# Editing a nanobody against acylphosphatase

Target, acylphosphatase: MERVTAVARGRVQGVGYRYYVSECAHATGIHGWVKNEPDGTVRIVAESSPAALDDFIRLAHARNDPVIRVDEITVEKGQATGEFHGFRVSW

Starting binder, a nanobody (VHH): EVQVVESGGGLVQPGGSLRLSCAASGFTSSTSEYYIAWYRQAPGNQHERVAIIGQDGKTDYPDSVKGRFTISRDNAKNTGYLQMNSLKSEDTAVYYCARFVLVLEPLEMFSYWGQGTQVTVSS

The two are predicted to dock like this:
């Protein structure tokens, strides 16, 4: 069980990216949350097995979406707390 | 070869209703967790997502359409629906259905889009 804090940069606000990330989390069994940041980025906190987190981050690049454009995702790894029981789109 | 086809668009008066359908075919057996979303694009604007429904049936909508639009899915018919009520002139756009499909080996999320259906709200 691992924690990832990721920051996505690009055309990621106002284009449905948080909902796309939520569906990626559902598909890979990720718990945590996603929110827009005031600087135009999107922050993601996710907890799961290392393998599921790798899959989740791969999907979070949204390479097949015609509207969302992710230029970069910065990932920091840490210890999981186990505090999350679902995946939530935050404001 | 996945195909996505929208239908149900047309001309409607302000305050009227339309129901859009999103039929898909060509999915292979066992693989598909799929998610259905509706987007719209008016001339000169970027795509706006107006509804999404996940595999567990959970839905979400932006404030601009919340309470007026309802997304649903019929998994047996491989079809999604967008019920649009209390239509306004600002709802005029081409509406696209998108299917997000999770593919294994390698793990990828793919989107499949229809060609769009025109919705025009005009007096």
């Amino acid at each position: 069980m691992e924690r990832v804090t990721a920051v996505a940069r690009g055309r990621v606000q106002g284009v449905g990216y948080r909902y796309y990330v939520s569906e990626c989390a559902h598909a890979t069994g990720i718990h945590g949350w996603v929110k827009n940041e005031p600087d135009g980025t999107v922050r993601i906190v996710a907890e799961s097995s290392p393998a599921a987190l790798d899959d989740f981050i791969r999907l979070a690049h949204a390479r097949n979406d015609p509207v969302i454009r992710v230029d970069e995702i910065t990932v920091e790894k840490g210890q999981a707390t186990g505090e999350f029981h679902g995946f939530r789109v935050s404001w | 070869e996945v195909q996505v086809v929208e239908s149900g668009g047309g001309l409607v008066q302000p305050g009227g209703s339309l129901r859009l359908s999103c039929a898909a075919s060509g999915f292979t057996s066992s693989t598909s967790e799929y998610y259905i979303a509706w987007y719209r694009q008016a001339p000169g604007n970027q795509h706006e997502r107006v509804a999404i429904i996940g595999q567990d049936g959970k839905t979400d909508y932006p404030d601009s359409v919340k309470g007026r639009f309802t997304i649903s899915r019929d998994n047996a018919k491989n079809t999604g629906y967008l019920q649009m009520n209390s239509l306004k002139s600002e709802d005029t756009a081409v509406y696209y259905c998108a299917r997000f499909v999770l593919v294994l080996e390698p793990l990828e999320m793919f989107s499949y889009w229809g060609q769009g259906t025109q919705v025009t709200v005009s007096s």

The site on the target is largely helical. One stretch carries Tyr19, Tyr20, Glu23, His26, Ala27 and Thr28, and another carries Asp55, Arg58 and Leu59, so both mix nonpolar surface with charge. Loops contribute Val15, Gly16 and Asn64 through Ile68, and a strand contributes Arg11.

Every structure and every effect on binding described here comes from computed models of the complex, with nothing measured. Residues are numbered sequentially along each chain, not by an antibody scheme. The starting design, which is the first running best, has no reliably predicted placement on the target.

## Positions across the three CDR loops

Step 1 combines p.Gln55Ser in CDR2 with p.Leu107Tyr in CDR3, and it comes out behind in the prediction. One edit shortens a polar side chain, and the other replaces an aliphatic one with a bulky phenol. Neither design settles into a dependable pose, so contacts cannot explain the loss.

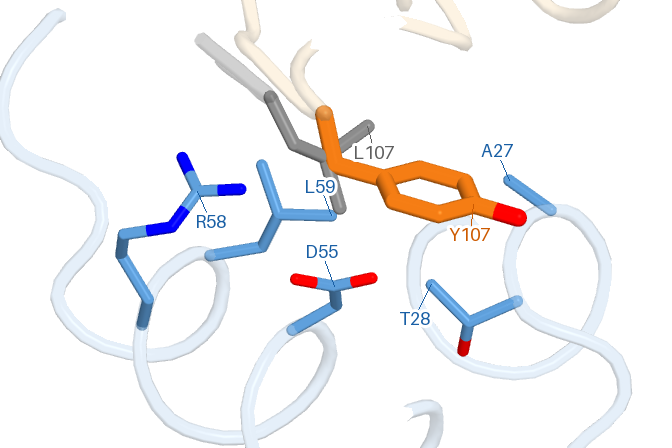
Binder edit p.Leu107Tyr, with the old side chain in gray, the new one in orange, and target Ala27, Thr28, Asp55, Arg58 and Leu59 in blue. These views use one predicted model apiece and draw its polar contacts as dashes; only those that persist from model to model count as bonds in the text.

Step 2, p.Gly54Ser in CDR2, is predicted to impair binding. Serine adds a small polar side chain and restricts a backbone that glycine leaves flexible. With the placement uncertain before and after, the cause stays open.

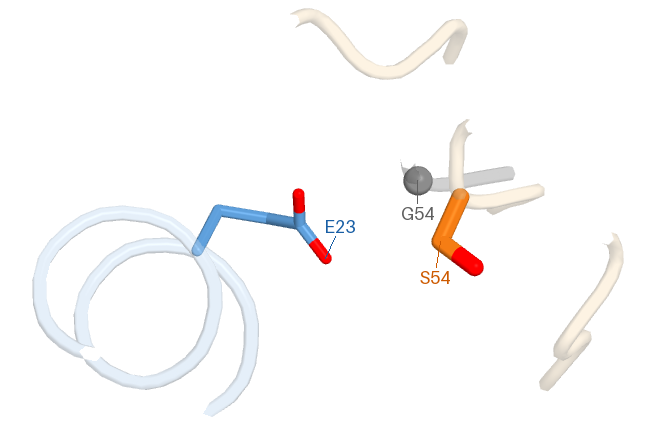
Binder edit p.Gly54Ser, shown with target Glu23.

In step 3, p.Asp56Tyr in CDR2 comes with p.Phe100Glu in CDR3, and computed binding goes down. One loop trades an acid for an aromatic ring while the other does the reverse. There is no trustworthy interface to inspect, and the two effects cannot be separated.

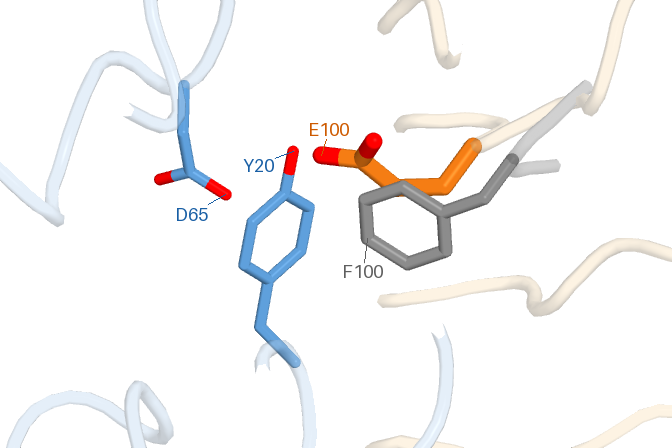
Binder edit p.Phe100Glu, shown with target Tyr20 and Asp65.

Step 4 pairs p.Asp60Asn in CDR2 with p.Leu107Ile in CDR3, and the prediction stays about level. Both edits preserve size, the first removing a charge and the second moving a branch closer to the backbone. The nanobody still lacks a defined placement, and neither edit is kept.

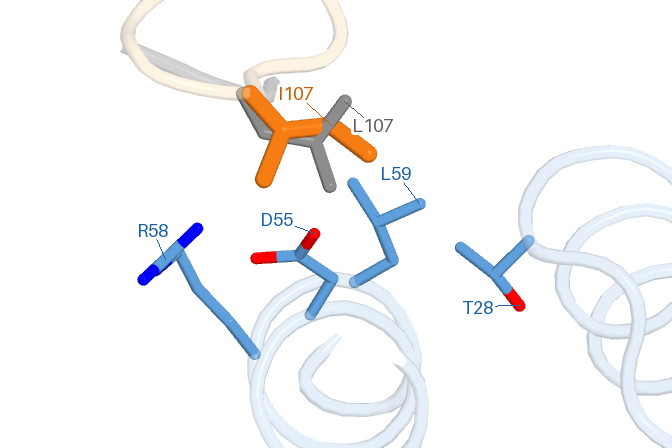
Binder edit p.Leu107Ile, shown with target Thr28, Asp55, Arg58 and Leu59.

Step 5 makes p.Lys58Arg in CDR2, which is predicted to be harmless but of no clear help. Arginine keeps the positive charge and offers more hydrogen-bond donors, yet here it only grazes target Tyr19. The starting design remains the running best.

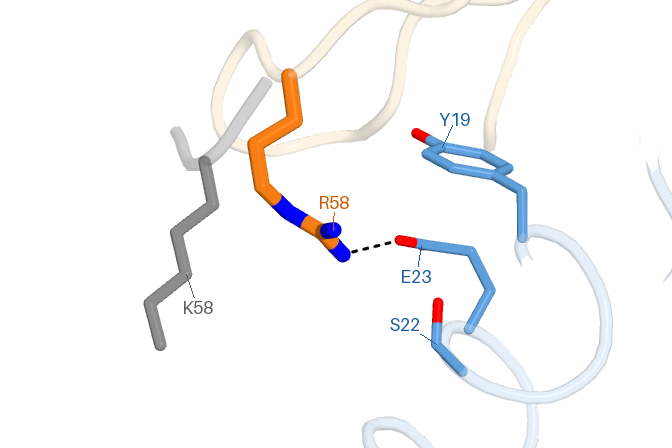
Binder edit p.Lys58Arg, shown with target Tyr19, Ser22 and Glu23.

With p.Leu107Arg and p.Met109Asp in step 6, computed binding hardly moves. Two hydrophobic CDR3 side chains become charged, and no reliable pose emerges. A tie between two poorly placed designs says little about what these positions tolerate, and the pair is set aside.

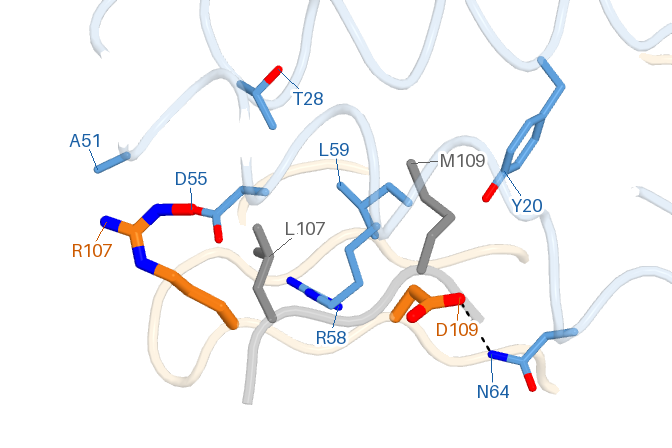
Binder edits p.Met109Asp and p.Leu107Arg, shown with target residues including Tyr20, Asp55, Arg58 and Asn64.

Step 7 joins p.Tyr35Leu in CDR1 to p.Asp60Lys in CDR2, a combination predicted to be harmful. It removes an aromatic ring and reverses a charge. Either could matter, but the modelled complex is too uncertain to say which.

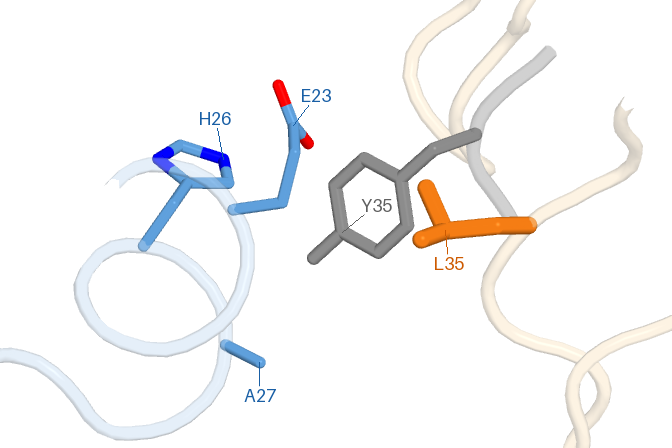
Binder edit p.Tyr35Leu, shown with target Glu23, His26 and Ala27.

Step 8, p.Glu108Gln in CDR3, leaves the prediction essentially unchanged. Replacing the acid with a neutral amide of similar shape does not settle the nanobody on the target, and Glu108 stays.

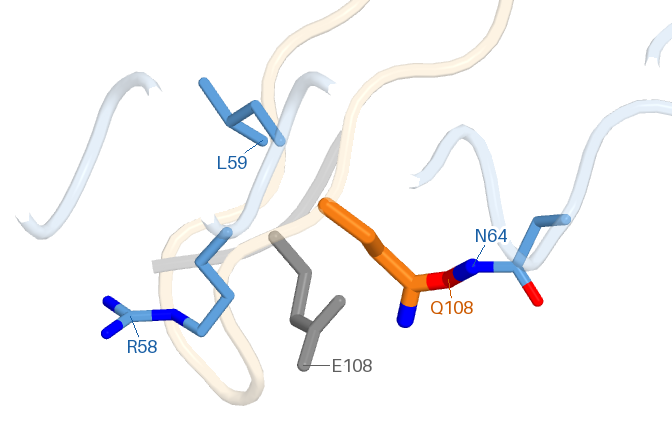
Binder edit p.Glu108Gln, shown with target Arg58, Leu59 and Asn64.

In step 9, p.Leu107Asn sends computed binding down. This CDR3 position becomes polar with little change in shape, so lost hydrophobic surface is a possible cause, though there are no dependable contacts to confirm it. The running best is still the starting design.

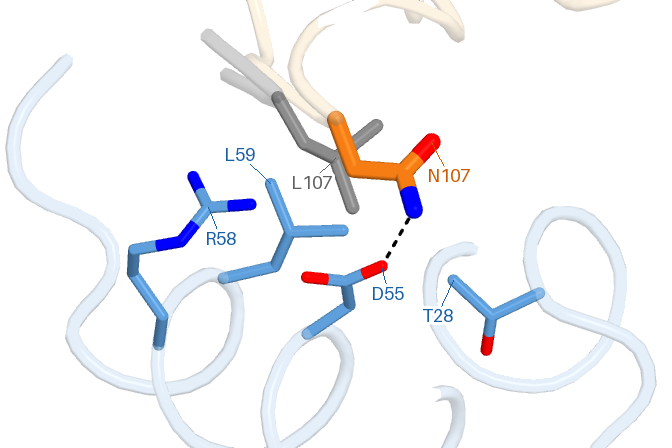
Binder edit p.Leu107Asn, shown with target Thr28, Asp55, Arg58 and Leu59.

Step 10 combines p.Tyr35Phe in CDR1 with p.Lys58Arg in CDR2, and it comes out far ahead in the prediction. A defined interface now appears. Binder Phe35, which keeps the ring but lacks the hydroxyl, rests against target Tyr20 and Glu23. Binder Arg58 lies along target Tyr19 and makes a backbone hydrogen bond with it, hydrogen-bonds to target Ser22 and His26, and forms a salt bridge with target Glu23.

The arginine alone makes little difference in step 5, so Phe35 is what separates the two results. Whether Phe35 would help without the arginine is untested. Plausibly, the plain ring fits against the helix with no hydroxyl to accommodate, letting the arginine reach its polar partners. Both edits enter the running best.

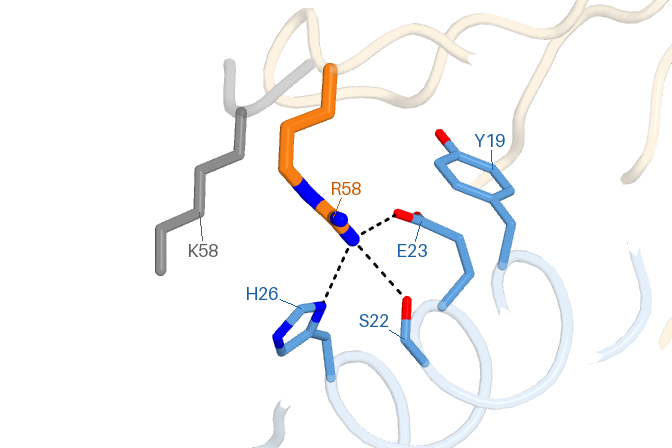
Binder edit p.Lys58Arg, shown with target Tyr19, Ser22, Glu23 and His26.

## CDR3 and the surface around target Leu59

Step 11 makes p.Leu107Ile and p.Phe110Tyr, which together are predicted to improve binding. Binder Ile107 does what the leucine did, sitting against target Asp55 and Leu59 with a backbone hydrogen bond to target Arg58. Binder Tyr110 brushes target Asn64, where the phenylalanine had no consistent partner.

The contacts of CDR1 also shift: binder Tyr34 replaces binder Glu33 against target Ala27, and binder Phe35 now reaches target Tyr19. The gain may therefore reflect a small reseating of the nanobody, though this step alone cannot assign it to either edit. Both are carried forward.

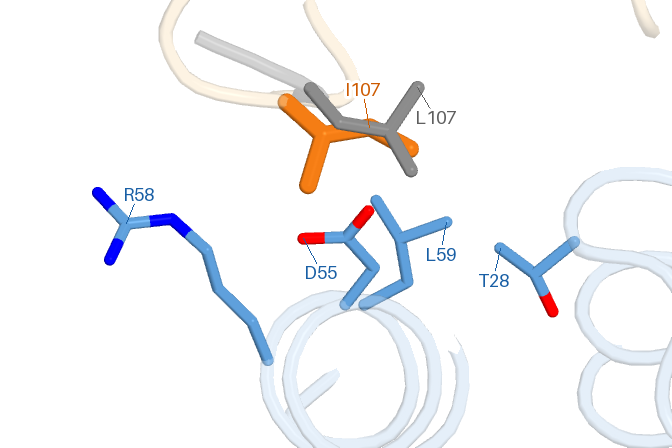
Binder edit p.Leu107Ile, shown with target Thr28, Asp55, Arg58 and Leu59.

Step 12 makes p.Leu102Tyr and p.Ile107Gln, and computed binding goes down sharply. Binder Tyr102 keeps the leucine's contact with target Leu59 and extends to target Ala27 and Thr28. Binder Gln107 retains the backbone hydrogen bond to target Arg58 but no longer rests on target Asp55 and Leu59.

Elsewhere, binder framework residue Arg49 gains a hydrogen bond to the backbone of target Val15 and a salt bridge with target Asp65, while the CDR1 contacts gained in step 11 disappear. New contacts evidently do not guarantee a better design. Lost nonpolar packing at binder position 107 is a reasonable suspect, but so is the larger ring at 102. Both edits are dropped.

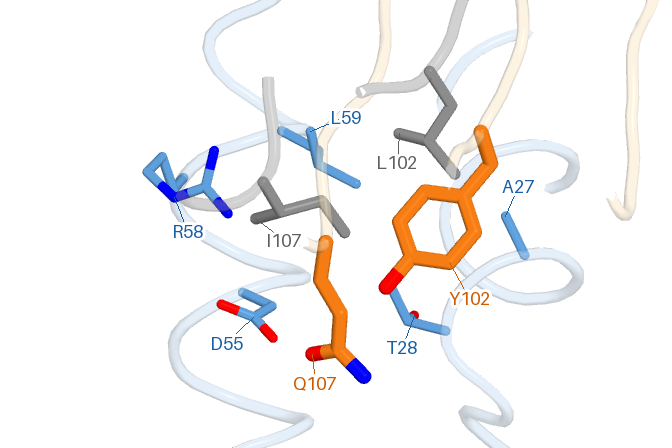
Binder edits p.Ile107Gln and p.Leu102Tyr, shown with target Ala27, Thr28, Asp55, Arg58 and Leu59.

## CDR2 and CDR3 along the target helices

Step 13 applies p.Gly54Ser to the running best, and it is predicted to be helpful. Both glycine and serine make a backbone hydrogen bond with target Tyr19, so the direct contact does not explain the gain. However, binder Asp56 is no longer close to target Glu23, which suggests that serine adjusts the loop and eases repulsion between the two acids.

The same edit comes out behind in step 2, so any such benefit depends on the rest of the binder. Ser54 joins the running best.

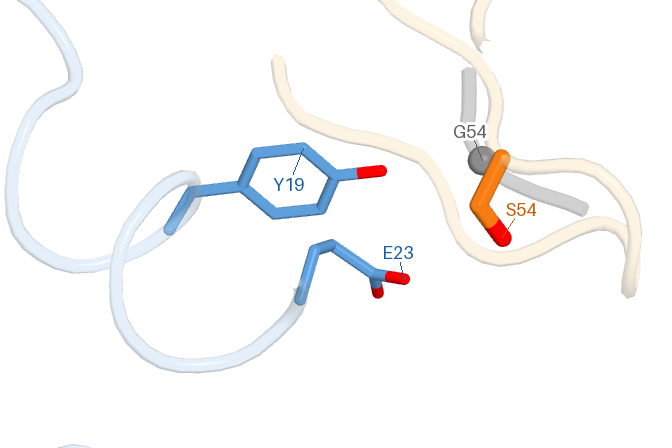
Binder edit p.Gly54Ser, shown with target Tyr19 and Glu23.

Step 14, the reversion p.Tyr110Phe, comes out about even in the prediction. Either ring makes only glancing contact with target Asn64, so the hydroxyl seems to contribute little. This points to Ile107 as the likelier source of the gain in step 11. The running best keeps Tyr110.

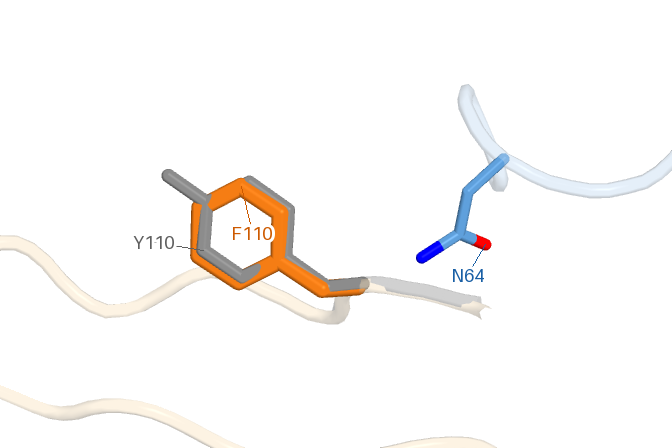
Binder edit p.Tyr110Phe, shown with target Asn64.

Step 15 combines the reversions p.Ile107Leu and p.Tyr110Phe, and it is predicted to impair binding severely. In the running best, binder Ile107 nestles against target Asp55, Arg58 and Leu59 and holds its backbone hydrogen bond to that arginine. After the edits, the nanobody cannot be placed reliably.

This variant differs from that of step 14 only at position 107, which implicates the leucine. Isoleucine branches nearer the backbone and may hold CDR3 in a shape that suits this helix. The preference depends on context, however: leucine supports a defined interface in step 10, with Gly54 present, and isoleucine with Asn60 does not produce one in step 4. The running best stands.

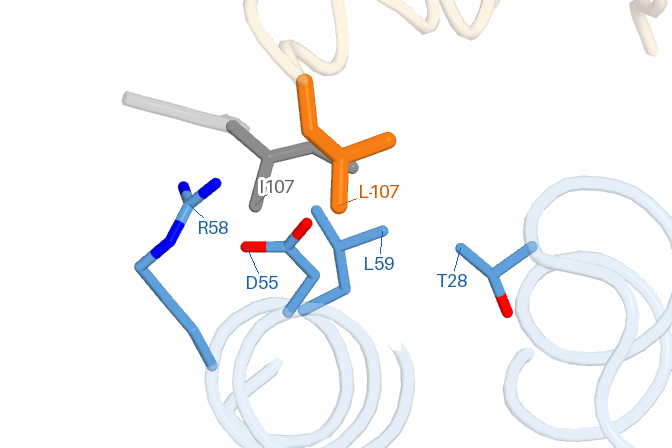
Binder edit p.Ile107Leu, shown with target Thr28, Asp55, Arg58 and Leu59.

Step 16, p.Ile52Tyr in CDR2, comes out far behind in the prediction. Binder Ile52 lies against target Tyr19, and the tyrosine exchanges that contact for a hydrogen bond to target Glu23. Target Tyr19 also loses its contact with binder Phe35 and its backbone hydrogen bond with binder Arg58.

In CDR3, binder Leu102 gains contact with target Ala27, while binder Ile107 loses its packing against target Arg58. The larger ring probably disturbs the fit around target Tyr19 by more than a hydrogen bond can repay. Ile52 stays.

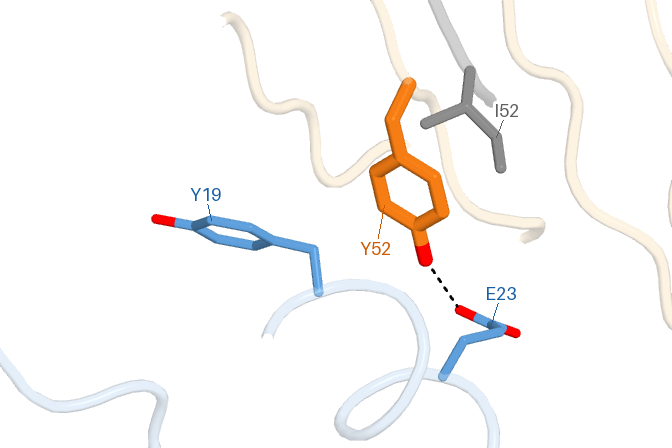
Binder edit p.Ile52Tyr, shown with target Tyr19 and Glu23.

## The whole interface

The best design overall is that of step 13: EVQVVESGGGLVQPGGSLRLSCAASGFTSSTSEYFIAWYRQAPGNQHERVAIISQDGRTDYPDSVKGRFTISRDNAKNTGYLQMNSLKSEDTAVYYCARFVLVLEPIEMYSYWGQGTQVTVSS

It carries p.Tyr35Phe, p.Gly54Ser, p.Lys58Arg, p.Leu107Ile and p.Phe110Tyr. It comes out far ahead of the starting design in the prediction, and its interface is modelled with confidence.

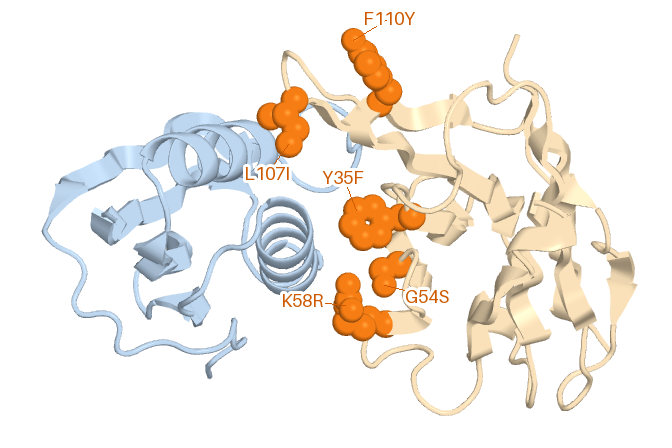
The whole final complex, with the target in pale blue, the binder in pale orange, and side chains that differ from the start as orange spheres.

At the helix bearing target Tyr19 and Glu23, the predictions favor a binder that surrounds the tyrosine and complements the acid. That means a plain aromatic ring at binder position 35, a compact aliphatic side chain at 52, and arginine at 58 to pair with target Glu23. Binder Asp60 also lies against target Tyr19. Serine at 54 is favored once Phe35, Arg58 and Ile107 are in place.

Around target Leu59, the favored design uses aliphatic side chains, Leu102 and especially Ile107, while binder Glu108 forms a salt bridge with target Arg58. Position 110 accepts either phenylalanine or tyrosine.

Unchanged binder residues cover the target's loops, although no step isolates their value. Binder Met109 and Ser111 make hydrogen bonds involving backbone atoms with target Asn64. In the framework, Tyr39 hydrogen-bonds to target Asp65 and rests on target Pro66 and Val67, Trp113 meets target Pro66, and Arg49 hydrogen-bonds to the backbone of target Gly16.

The predictions argue against tyrosine at binder position 52, leucine at 107 in the finished interface, and glutamine at 107 combined with tyrosine at 102. They also hint that binder Asp56 is best kept away from target Glu23. Above all, they favor preserving the close fit around target Tyr19 and Leu59 over adding polar contacts at its expense.